The starting design was a 69-residue minibinder that lay along an exposed strand of its target, a bacterial DUF2750 domain-containing protein. All the complexes described here were modeled, and every binding outcome is a prediction drawn from them rather than a measurement.

Target sequence: MKKQNIQNSSYLQRERNFLSTITSEDTFQVIIGNDGSSTLLLWQDEYYMESYLNSCKTPIRLNKVDTVYFLKWMKENHQEMNYAIHPAFGQESPKLSTKELSEKIIEKMESDGDFYDTLRANNLL

Starting binder sequence: MTTKELLEEIFEEFYEELKKENPDMTREEAEEKAKYFGLYDIWYYPDGNYYITHKGIDYKVKKEYFFNQ

Modelled complex:
């Protein structure tokens, strides 16, 4: 699916694309936007991020981290956060708890990637 | 100051903070952590530009500093 088409798709399609992308060996990272609320904004791609942020009225603090580091960070420091997955202008933004998001990422890494040893080495299983 | 000097100052402050929790932290280990987390306080403002905020001053930077992290 082309980048512009995924921006207009359902939240399930955006979530699937997010999980697939951040667990791909080529794009093994997460973009994090912090608007000062208790909800972190997540994207798999800088163009998706910019497409959303062009409509924002406040400064947004940005970080980019590898997916294993993000999992460890969630396990250790941010258990009470919510995460909006691939928010897009005019579209429903699904929100996941730390538990829900981390479980989905780990499940994806176990099923589709060669990441079992990495998960074990990082005490994530 | 130049952008290069700014980034160096930000990194040195980051490294000193890491050493408070781990005094044996090598510079190479700190560089690795900085690489994965990117530059601190990168901001996207409503004007559509990217900024690094350091000590209360906003420095406009090219978006490639964020995209190429």
């Amino acid at each position: 699916m082309k980048k512009q088409n995924i921006q207009n798709s359902s939240y399930l399609q955006r979530e699937r694309n997010f999980l697939s992308t951040i667990t791909s060996e080529d794009t093994f990272q997460v973009i994090i936007g912090n608007d000062g609320s208790s909800t972190l904004l997540l994207w798999q791609d800088e163009y998706y991020m910019e497409s959303y942020l062009n409509s924002c009225k406040t400064p947004i603090r940005l970080n980019k981290v590898d997916t294993v580091y993000f999992l460890k960070w969630m396990k250790e420091n941010h258990q009470e956060m919510n995460y909006a997955i691939h928010p897009a202008f005019g579209q429903e933004s699904p929100k996941l708890s730390t538990k829900e998001l981390s479980e989905k990422i780990i499940e994806k890494m176990e099923s589709d990637g060669d990441f079992y040893d990495t998960l074990r080495a990082n005490n994530l299983l | 100051m130049t952008t290069k000097e700014l980034l160096e100052e930000i990194f040195e402050e980051f490294y000193e903070e890491l050493k408070k929790e781990n005094p044996d932290m090598t510079r190479e280990e700190a560089e690795e952590k900085a690489k994965y987390f990117g530059l601190y306080d990168i901001w996207y403002y409503p004007d559509g530009n990217y900024y690094i905020t350091h000590k209360g001053i906003d420095y406009k930077v090219k978006k490639e500093y964020f995209f190429n992290q």

The binder's Ile42 and Tyr44 formed backbone-to-backbone hydrogen bonds with the target's Leu62 and Ile60, while binder Trp43, Tyr45 and Pro46 covered the target from Lys57 to Arg61. On one side, Tyr36 and Phe37 in the binder's second helix rested on target Asp66 and Tyr69. On the other, binder Tyr50 and Lys63 met Glu50 on a target helix, and binder Phe66 and Phe67 lay between that helix and the strand.

Trial 1 combined Y45Q, in the binder's first strand, with N68I, in its C-terminal loop. Tyr45 had rested on target Pro59, and Asn68 had grazed target Lys64. The pair was expected to hurt binding, so the starting design remained the parent sequence, the one on which further mutations were made. Gln45 still met Pro59, while Ile68 found no lasting partner. An aromatic face may suit the proline ring better than an amide does, though neither mutation was tested alone.

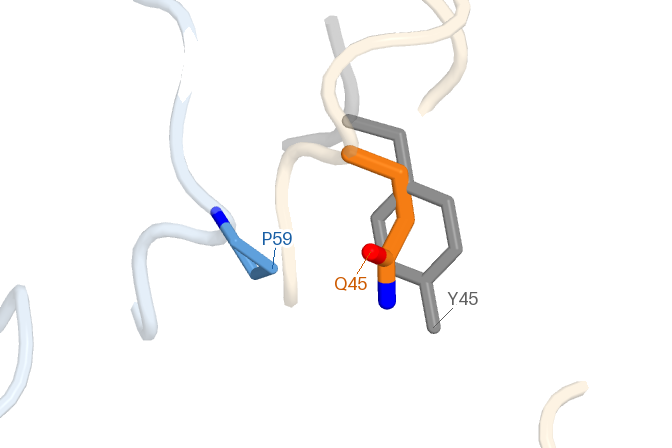
Y45Q beside target Pro59, with the old side chain in gray, the new one in orange and the target's residues in blue. In every panel, a dashed line is a polar contact in that particular model; the text goes by what most predictions agree on, which may be fewer bonds.

Trial 2 paired Y45I with K63N, replacing the tyrosine on target Pro59 and a loop lysine that formed a salt bridge with target Glu50. Together they were expected to hurt, and both were dropped. Ile45 stayed on Pro59 and Asn63 hydrogen-bonded to Glu50. Binder Tyr44 also left target Leu62 and moved its hydrogen bond from target Asn54 to the Leu53 backbone, so a disturbed first strand may have contributed.

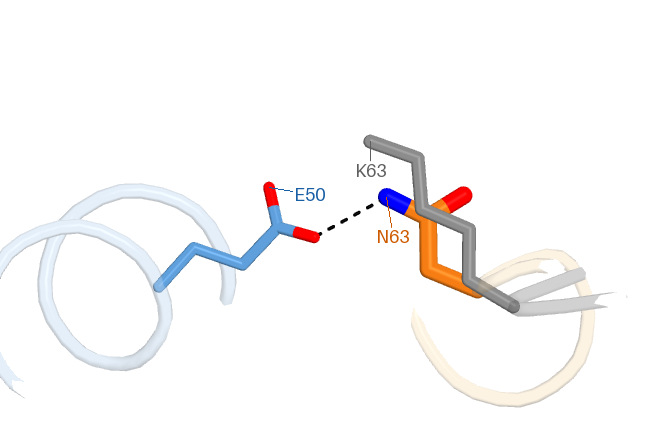
K63N shown with target Glu50.

In trial 3, the mutations were Y50F and F67L. Tyr50, in the second strand, had touched target Met49 and Leu62 and hydrogen-bonded to Glu50, while Phe67 had covered target Glu46, Met49 and Glu50. The change was expected to hurt and was not kept. Of those partners, Phe50 retained only Leu62 and Leu67 only Glu46. Removing both a hydroxyl and a ring probably left the target helix too thinly covered.

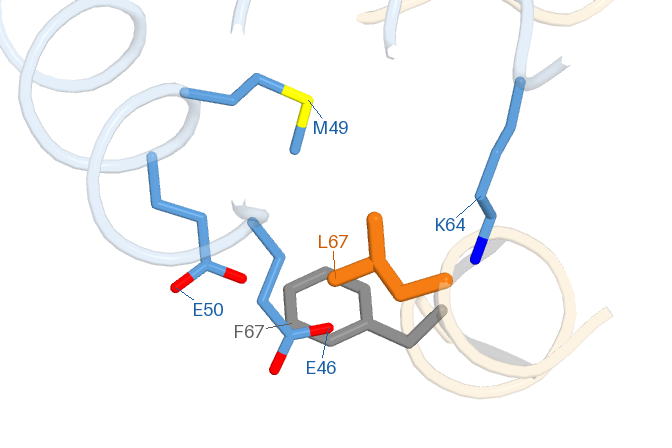
F67L among target Glu46, Met49, Glu50 and Lys64.

Trial 4 introduced I42P just before the first strand, where isoleucine had made a backbone hydrogen bond with target Leu62. Proline was expected to hurt in this parent sequence, which stayed as it was. Pro42 preserved the bond and added packing against Leu62, and binder Asp41 gained contact with target Leu62 and Asn63. These contacts did not explain the setback.

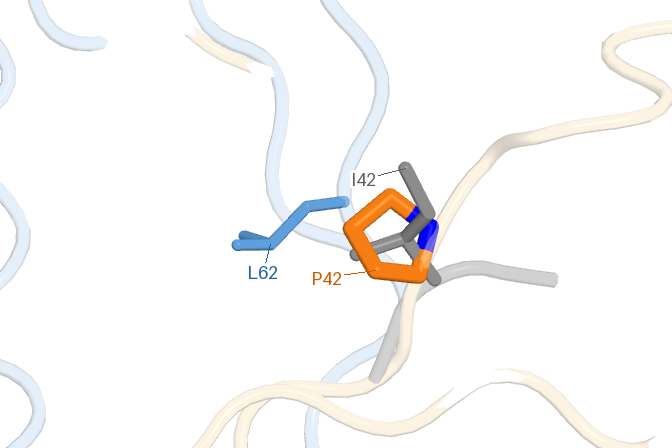
I42P next to target Leu62.

Trial 5 tested F66Y in the C-terminal loop, where phenylalanine had nestled among target Ile31, Met49, Leu62, Asn63 and Lys64. The mutation was expected to hurt and was discarded. Tyr66 made no consistent contact with the target, plausibly because this largely nonpolar pocket accommodated the added hydroxyl poorly.

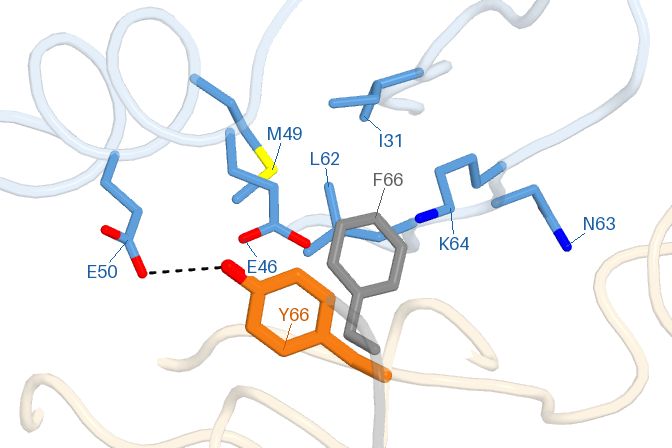
F66Y with target Ile31, Met49, Leu62 and nearby residues.

Trial 6 changed the binder's last residue with Q69M. The glutamine had only brushed target Gln29 and Lys64. Methionine was expected to help, and it entered the parent sequence. Met69 lay against Lys64, while binder Phe66 reached target Glu46 and binder Phe67 reached target Tyr47. A flexible nonpolar side chain can pack along the hydrocarbon part of a lysine, which may have steadied the end of the loop.

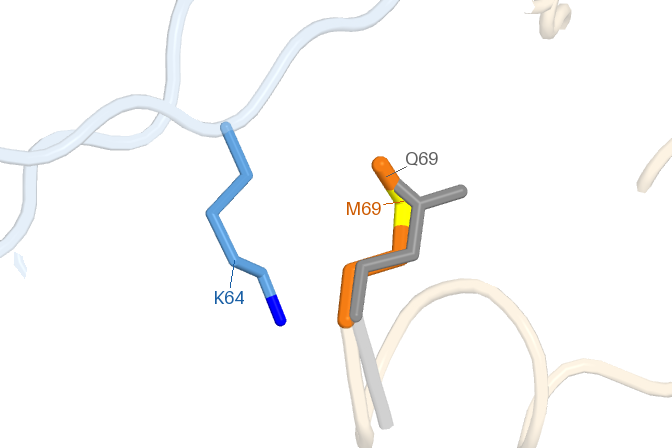
Q69M alongside target Lys64.

Trial 7 made W43Q in the first strand, where tryptophan had spanned target Pro59, Ile60 and Arg61. This was expected to hurt badly, and Trp43 was retained. Gln43 touched only Arg61. The broad indole ring probably supplied coverage of the target strand that a slim polar side chain could not.

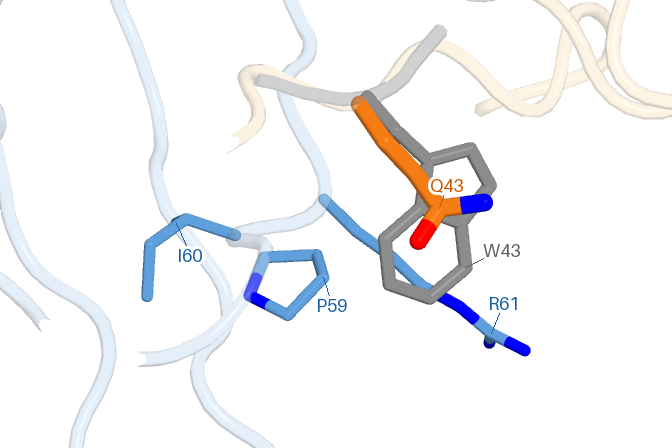
W43Q against target Pro59, Ile60 and Arg61.

In trial 8, K63E reversed the charge of the lysine paired with target Glu50. It was expected to make little difference, and the parent sequence kept Lys63. Glu63 sat near Glu50 despite their like charges, suggesting that the salt bridge contributed little, perhaps because water screened the site.

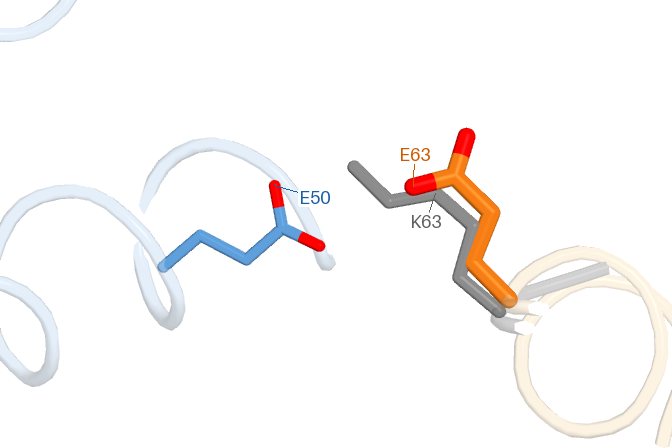
K63E near target Glu50.

Trial 9 joined W43Y to F66V. Trp43 had covered target Pro59 through Arg61, and Phe66 had occupied the pocket around target Ile31, Met49 and Leu62. Expected to hurt, the combination was set aside. Tyr43 reached only Arg61, and Val66 had no stable hold on the target. Both side chains were smaller than before, and either loss of packing could have been responsible.

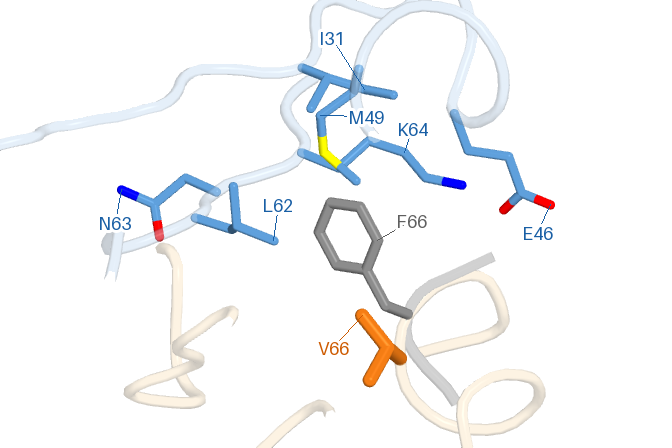
F66V with target Ile31, Glu46, Met49 and Leu62 through Lys64.

Trial 10 altered adjacent loop positions with D41N and I42V. Asp41 had packed against target Arg61 and formed a salt bridge with it, and Ile42 had bonded to the backbone of target Leu62. The mutations were expected to hurt, and neither was adopted. Asn41 hydrogen-bonded to Arg61, while Val42 maintained the backbone bond. The contacts left it unclear whether the altered Arg61 pairing or the smaller side chain at 42 mattered.

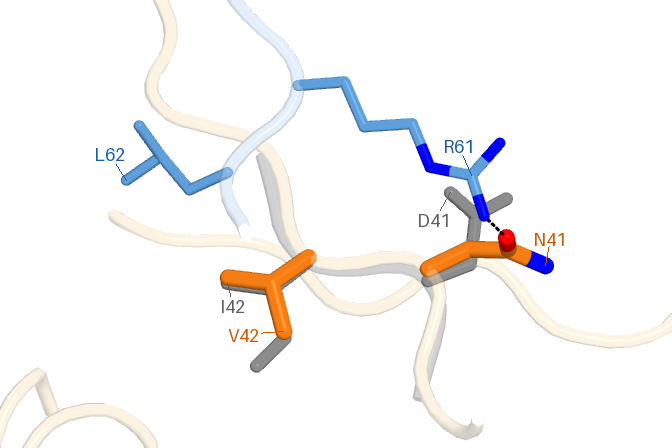
D41N and I42V beside target Arg61 and Leu62.

Trial 11 placed G38W in the loop after the second helix, where glycine had made only glancing contact with target Arg61 and Asn63. It was expected neither to help nor to hurt appreciably, so Gly38 stayed. Trp38 packed against both residues and target Ile32, and gained a backbone hydrogen bond to Arg61. The cost of replacing a flexible glycine may have offset those additions.

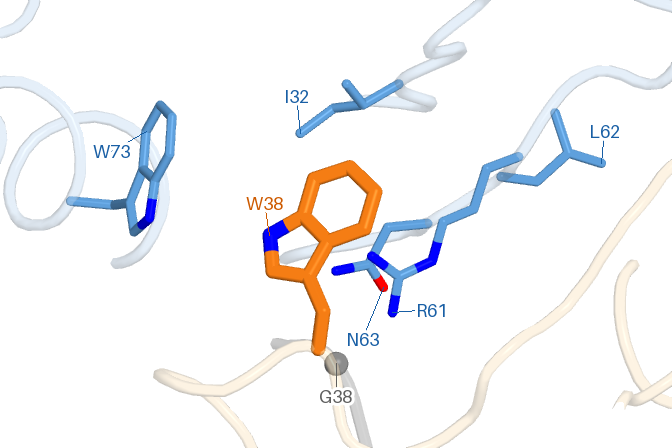
G38W among target Ile32, Arg61, Leu62, Asn63 and Trp73.

Trial 12 combined D41A and F67D, replacing the aspartate paired with target Arg61 and the ring lying on target Glu46, Tyr47 and Glu50. They were expected to hurt severely and were rejected. Ala41 touched Arg61 without a salt bridge, Asp67 brought a negative charge close to Glu46, and binder Tyr50 lost target Met49 and Glu50. Exchanging a ring for a carboxylate beside an acidic helix was a likely cause, although its share was not isolated.

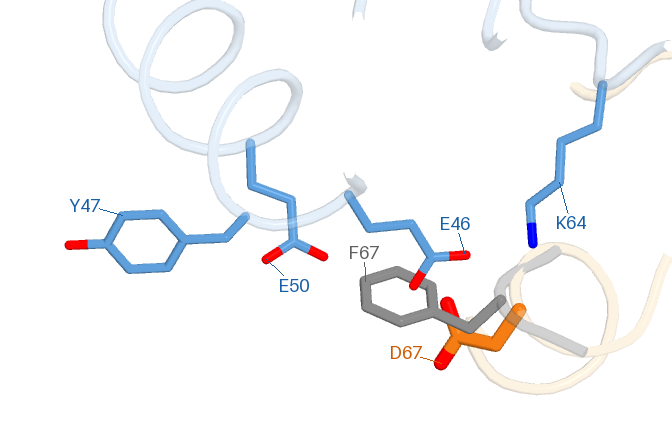
F67D with target Glu46, Tyr47, Glu50 and Lys64.

In trial 13, M69D replaced the terminal methionine that lay along target Lys64. Aspartate was expected to hurt, leaving Met69 in place. Asp69 found no steady partner, and binder Phe67 lost its backbone hydrogen bond to Lys64. Nonpolar packing apparently served this position better than a charge opposite to the lysine's.

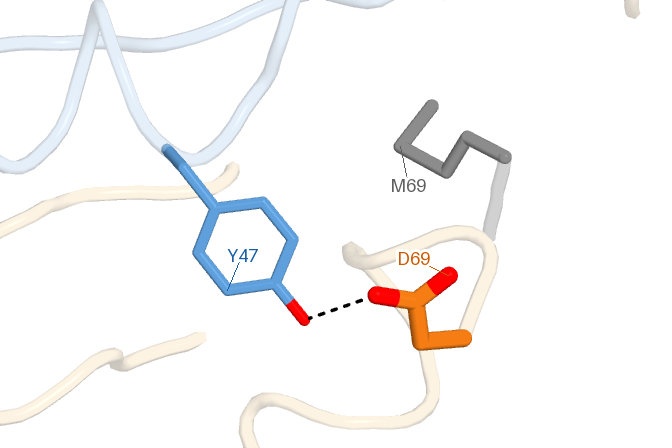
M69D and target Tyr47, with the old binder laid onto the new pose.

Trial 14 tried F66L at the ring seated among target Ile31, Met49, Leu62 and their neighbors. The mutation was expected to hurt and went no further. Leu66 merely skimmed target Lys64, and binder Phe67 lost target Tyr47 and Glu50. Taken with the tyrosine and valine variants, this suggested that the loop needed phenylalanine's shape as well as its nonpolar character.

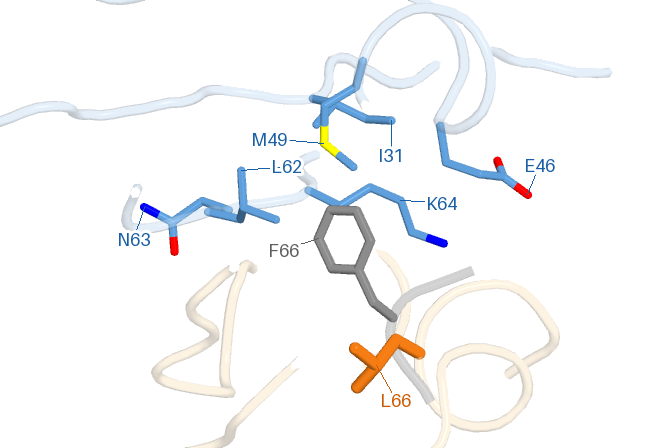
F66L with target Ile31, Met49, Leu62, Lys64 and nearby residues.

Trial 15 brought together D41Q and Y44H. Asp41 had been paired with target Arg61, while Tyr44, in the first strand, had touched target Leu53 and Leu62 and hydrogen-bonded to Asn54. The two were expected to help, and both joined the parent sequence. Gln41 only grazed Arg61 and Leu62, and His44 kept just Leu53 and the backbone bond to target Ile60. Elsewhere, binder Tyr36 gained a backbone-to-backbone hydrogen bond with target Asp66. The binder may have seated itself better overall, but neither mutation could be credited separately.

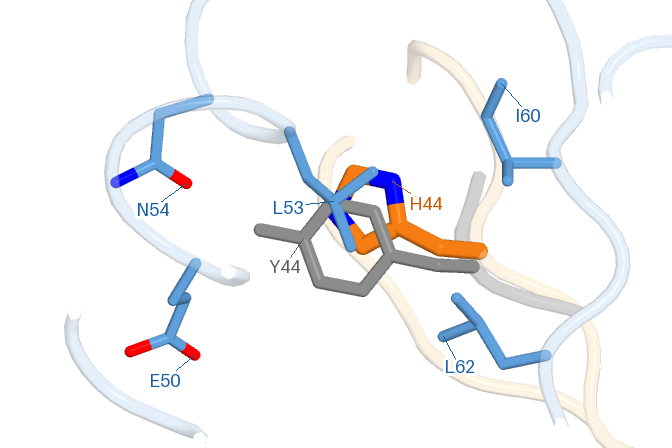
Y44H among target Glu50, Leu53, Asn54, Ile60 and Leu62.

Trial 16 made I42P again, at the isoleucine whose backbone bonded to target Leu62. This time it was expected to help, and it was carried forward. Pro42 kept the bond and packed against Leu62, as in trial 4. Binder Phe37 gained a backbone hydrogen bond to target Asn63, although binder Phe66 left target Ile31, Met49 and Leu62. Proline restricts the backbone, and that restriction perhaps became useful only after the intervening changes at binder positions 41, 44 and 69.

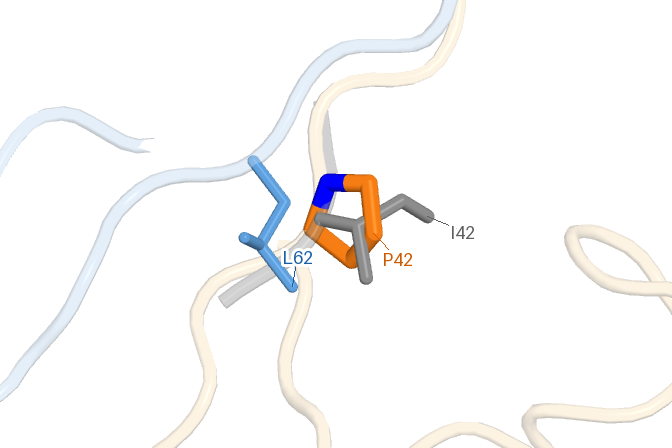
I42P shown with target Leu62.

Trial 17 introduced F37D in the second helix, where phenylalanine had rested on target Tyr69 and made a backbone hydrogen bond to target Asn63. It was expected to hurt, so the parent sequence stood. Asp37 scarcely reached Tyr69 and lacked the hydrogen bond. New contacts from binder Phe67 to target Leu62 and from binder Met69 to target Tyr47 apparently could not make up for the lost bond and aromatic packing.

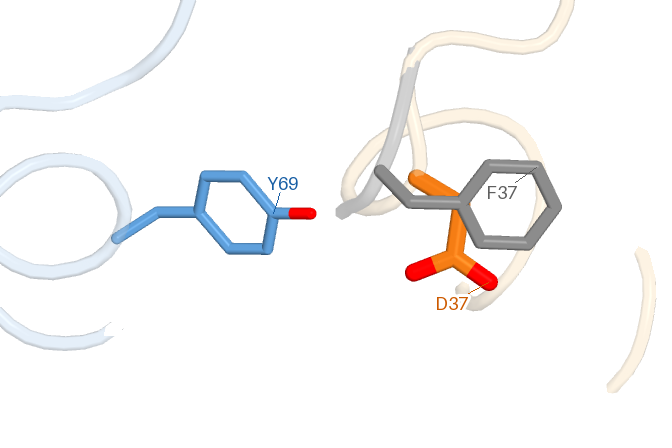
F37D and target Tyr69, with the old binder superimposed on the new pose.

The best design was the one from trial 16, carrying D41Q, I42P, Y44H and Q69M. Together these mutations were expected to help greatly relative to the start, and the interface was modeled with confidence.

Final binder sequence: MTTKELLEEIFEEFYEELKKENPDMTREEAEEKAKYFGLYQPWHYPDGNYYITHKGIDYKVKKEYFFNM

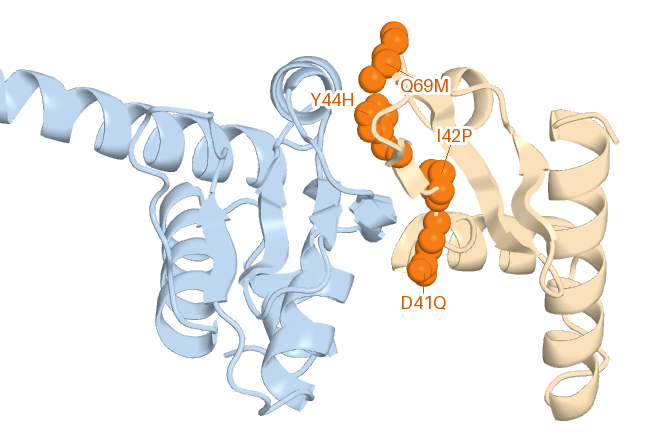
The final complex, with the target in pale blue, the binder in pale orange and the side chains that differ from the start as orange spheres.

The predictions favored a binder anchored by backbone hydrogen bonds from positions 44, 42 and 36 to target Ile60, Leu62 and Asp66. Around that anchor they favored rings: tryptophan at 43 across target Pro59 to Arg61, phenylalanine at 37 on target Tyr69 and, less certainly, tyrosines at 45 and 50 facing target Pro59 and Glu50. Binder Gln41 and His44 were favored as a pair, ending with a hydrogen bond to target Arg61 and packing on target Leu53, respectively. Proline at 42 was favored only in the sequence that already carried them and Met69.

In the binder's C-terminal loop, the predictions preferred phenylalanine at 66 and 67 and methionine at 69. Of these, only Phe67 remained in steady contact in the final model, against target Glu46 and Met49, so the other two preferences may depend on the pose. The changes to avoid, by these predictions, were shrinking the aromatic side chains at binder positions 43, 66 and 67, adding a hydroxyl at 66, and putting aspartate at 37, 67 or 69. Neither the salt bridge from position 63 nor extra bulk at 38 brought a clear predicted benefit.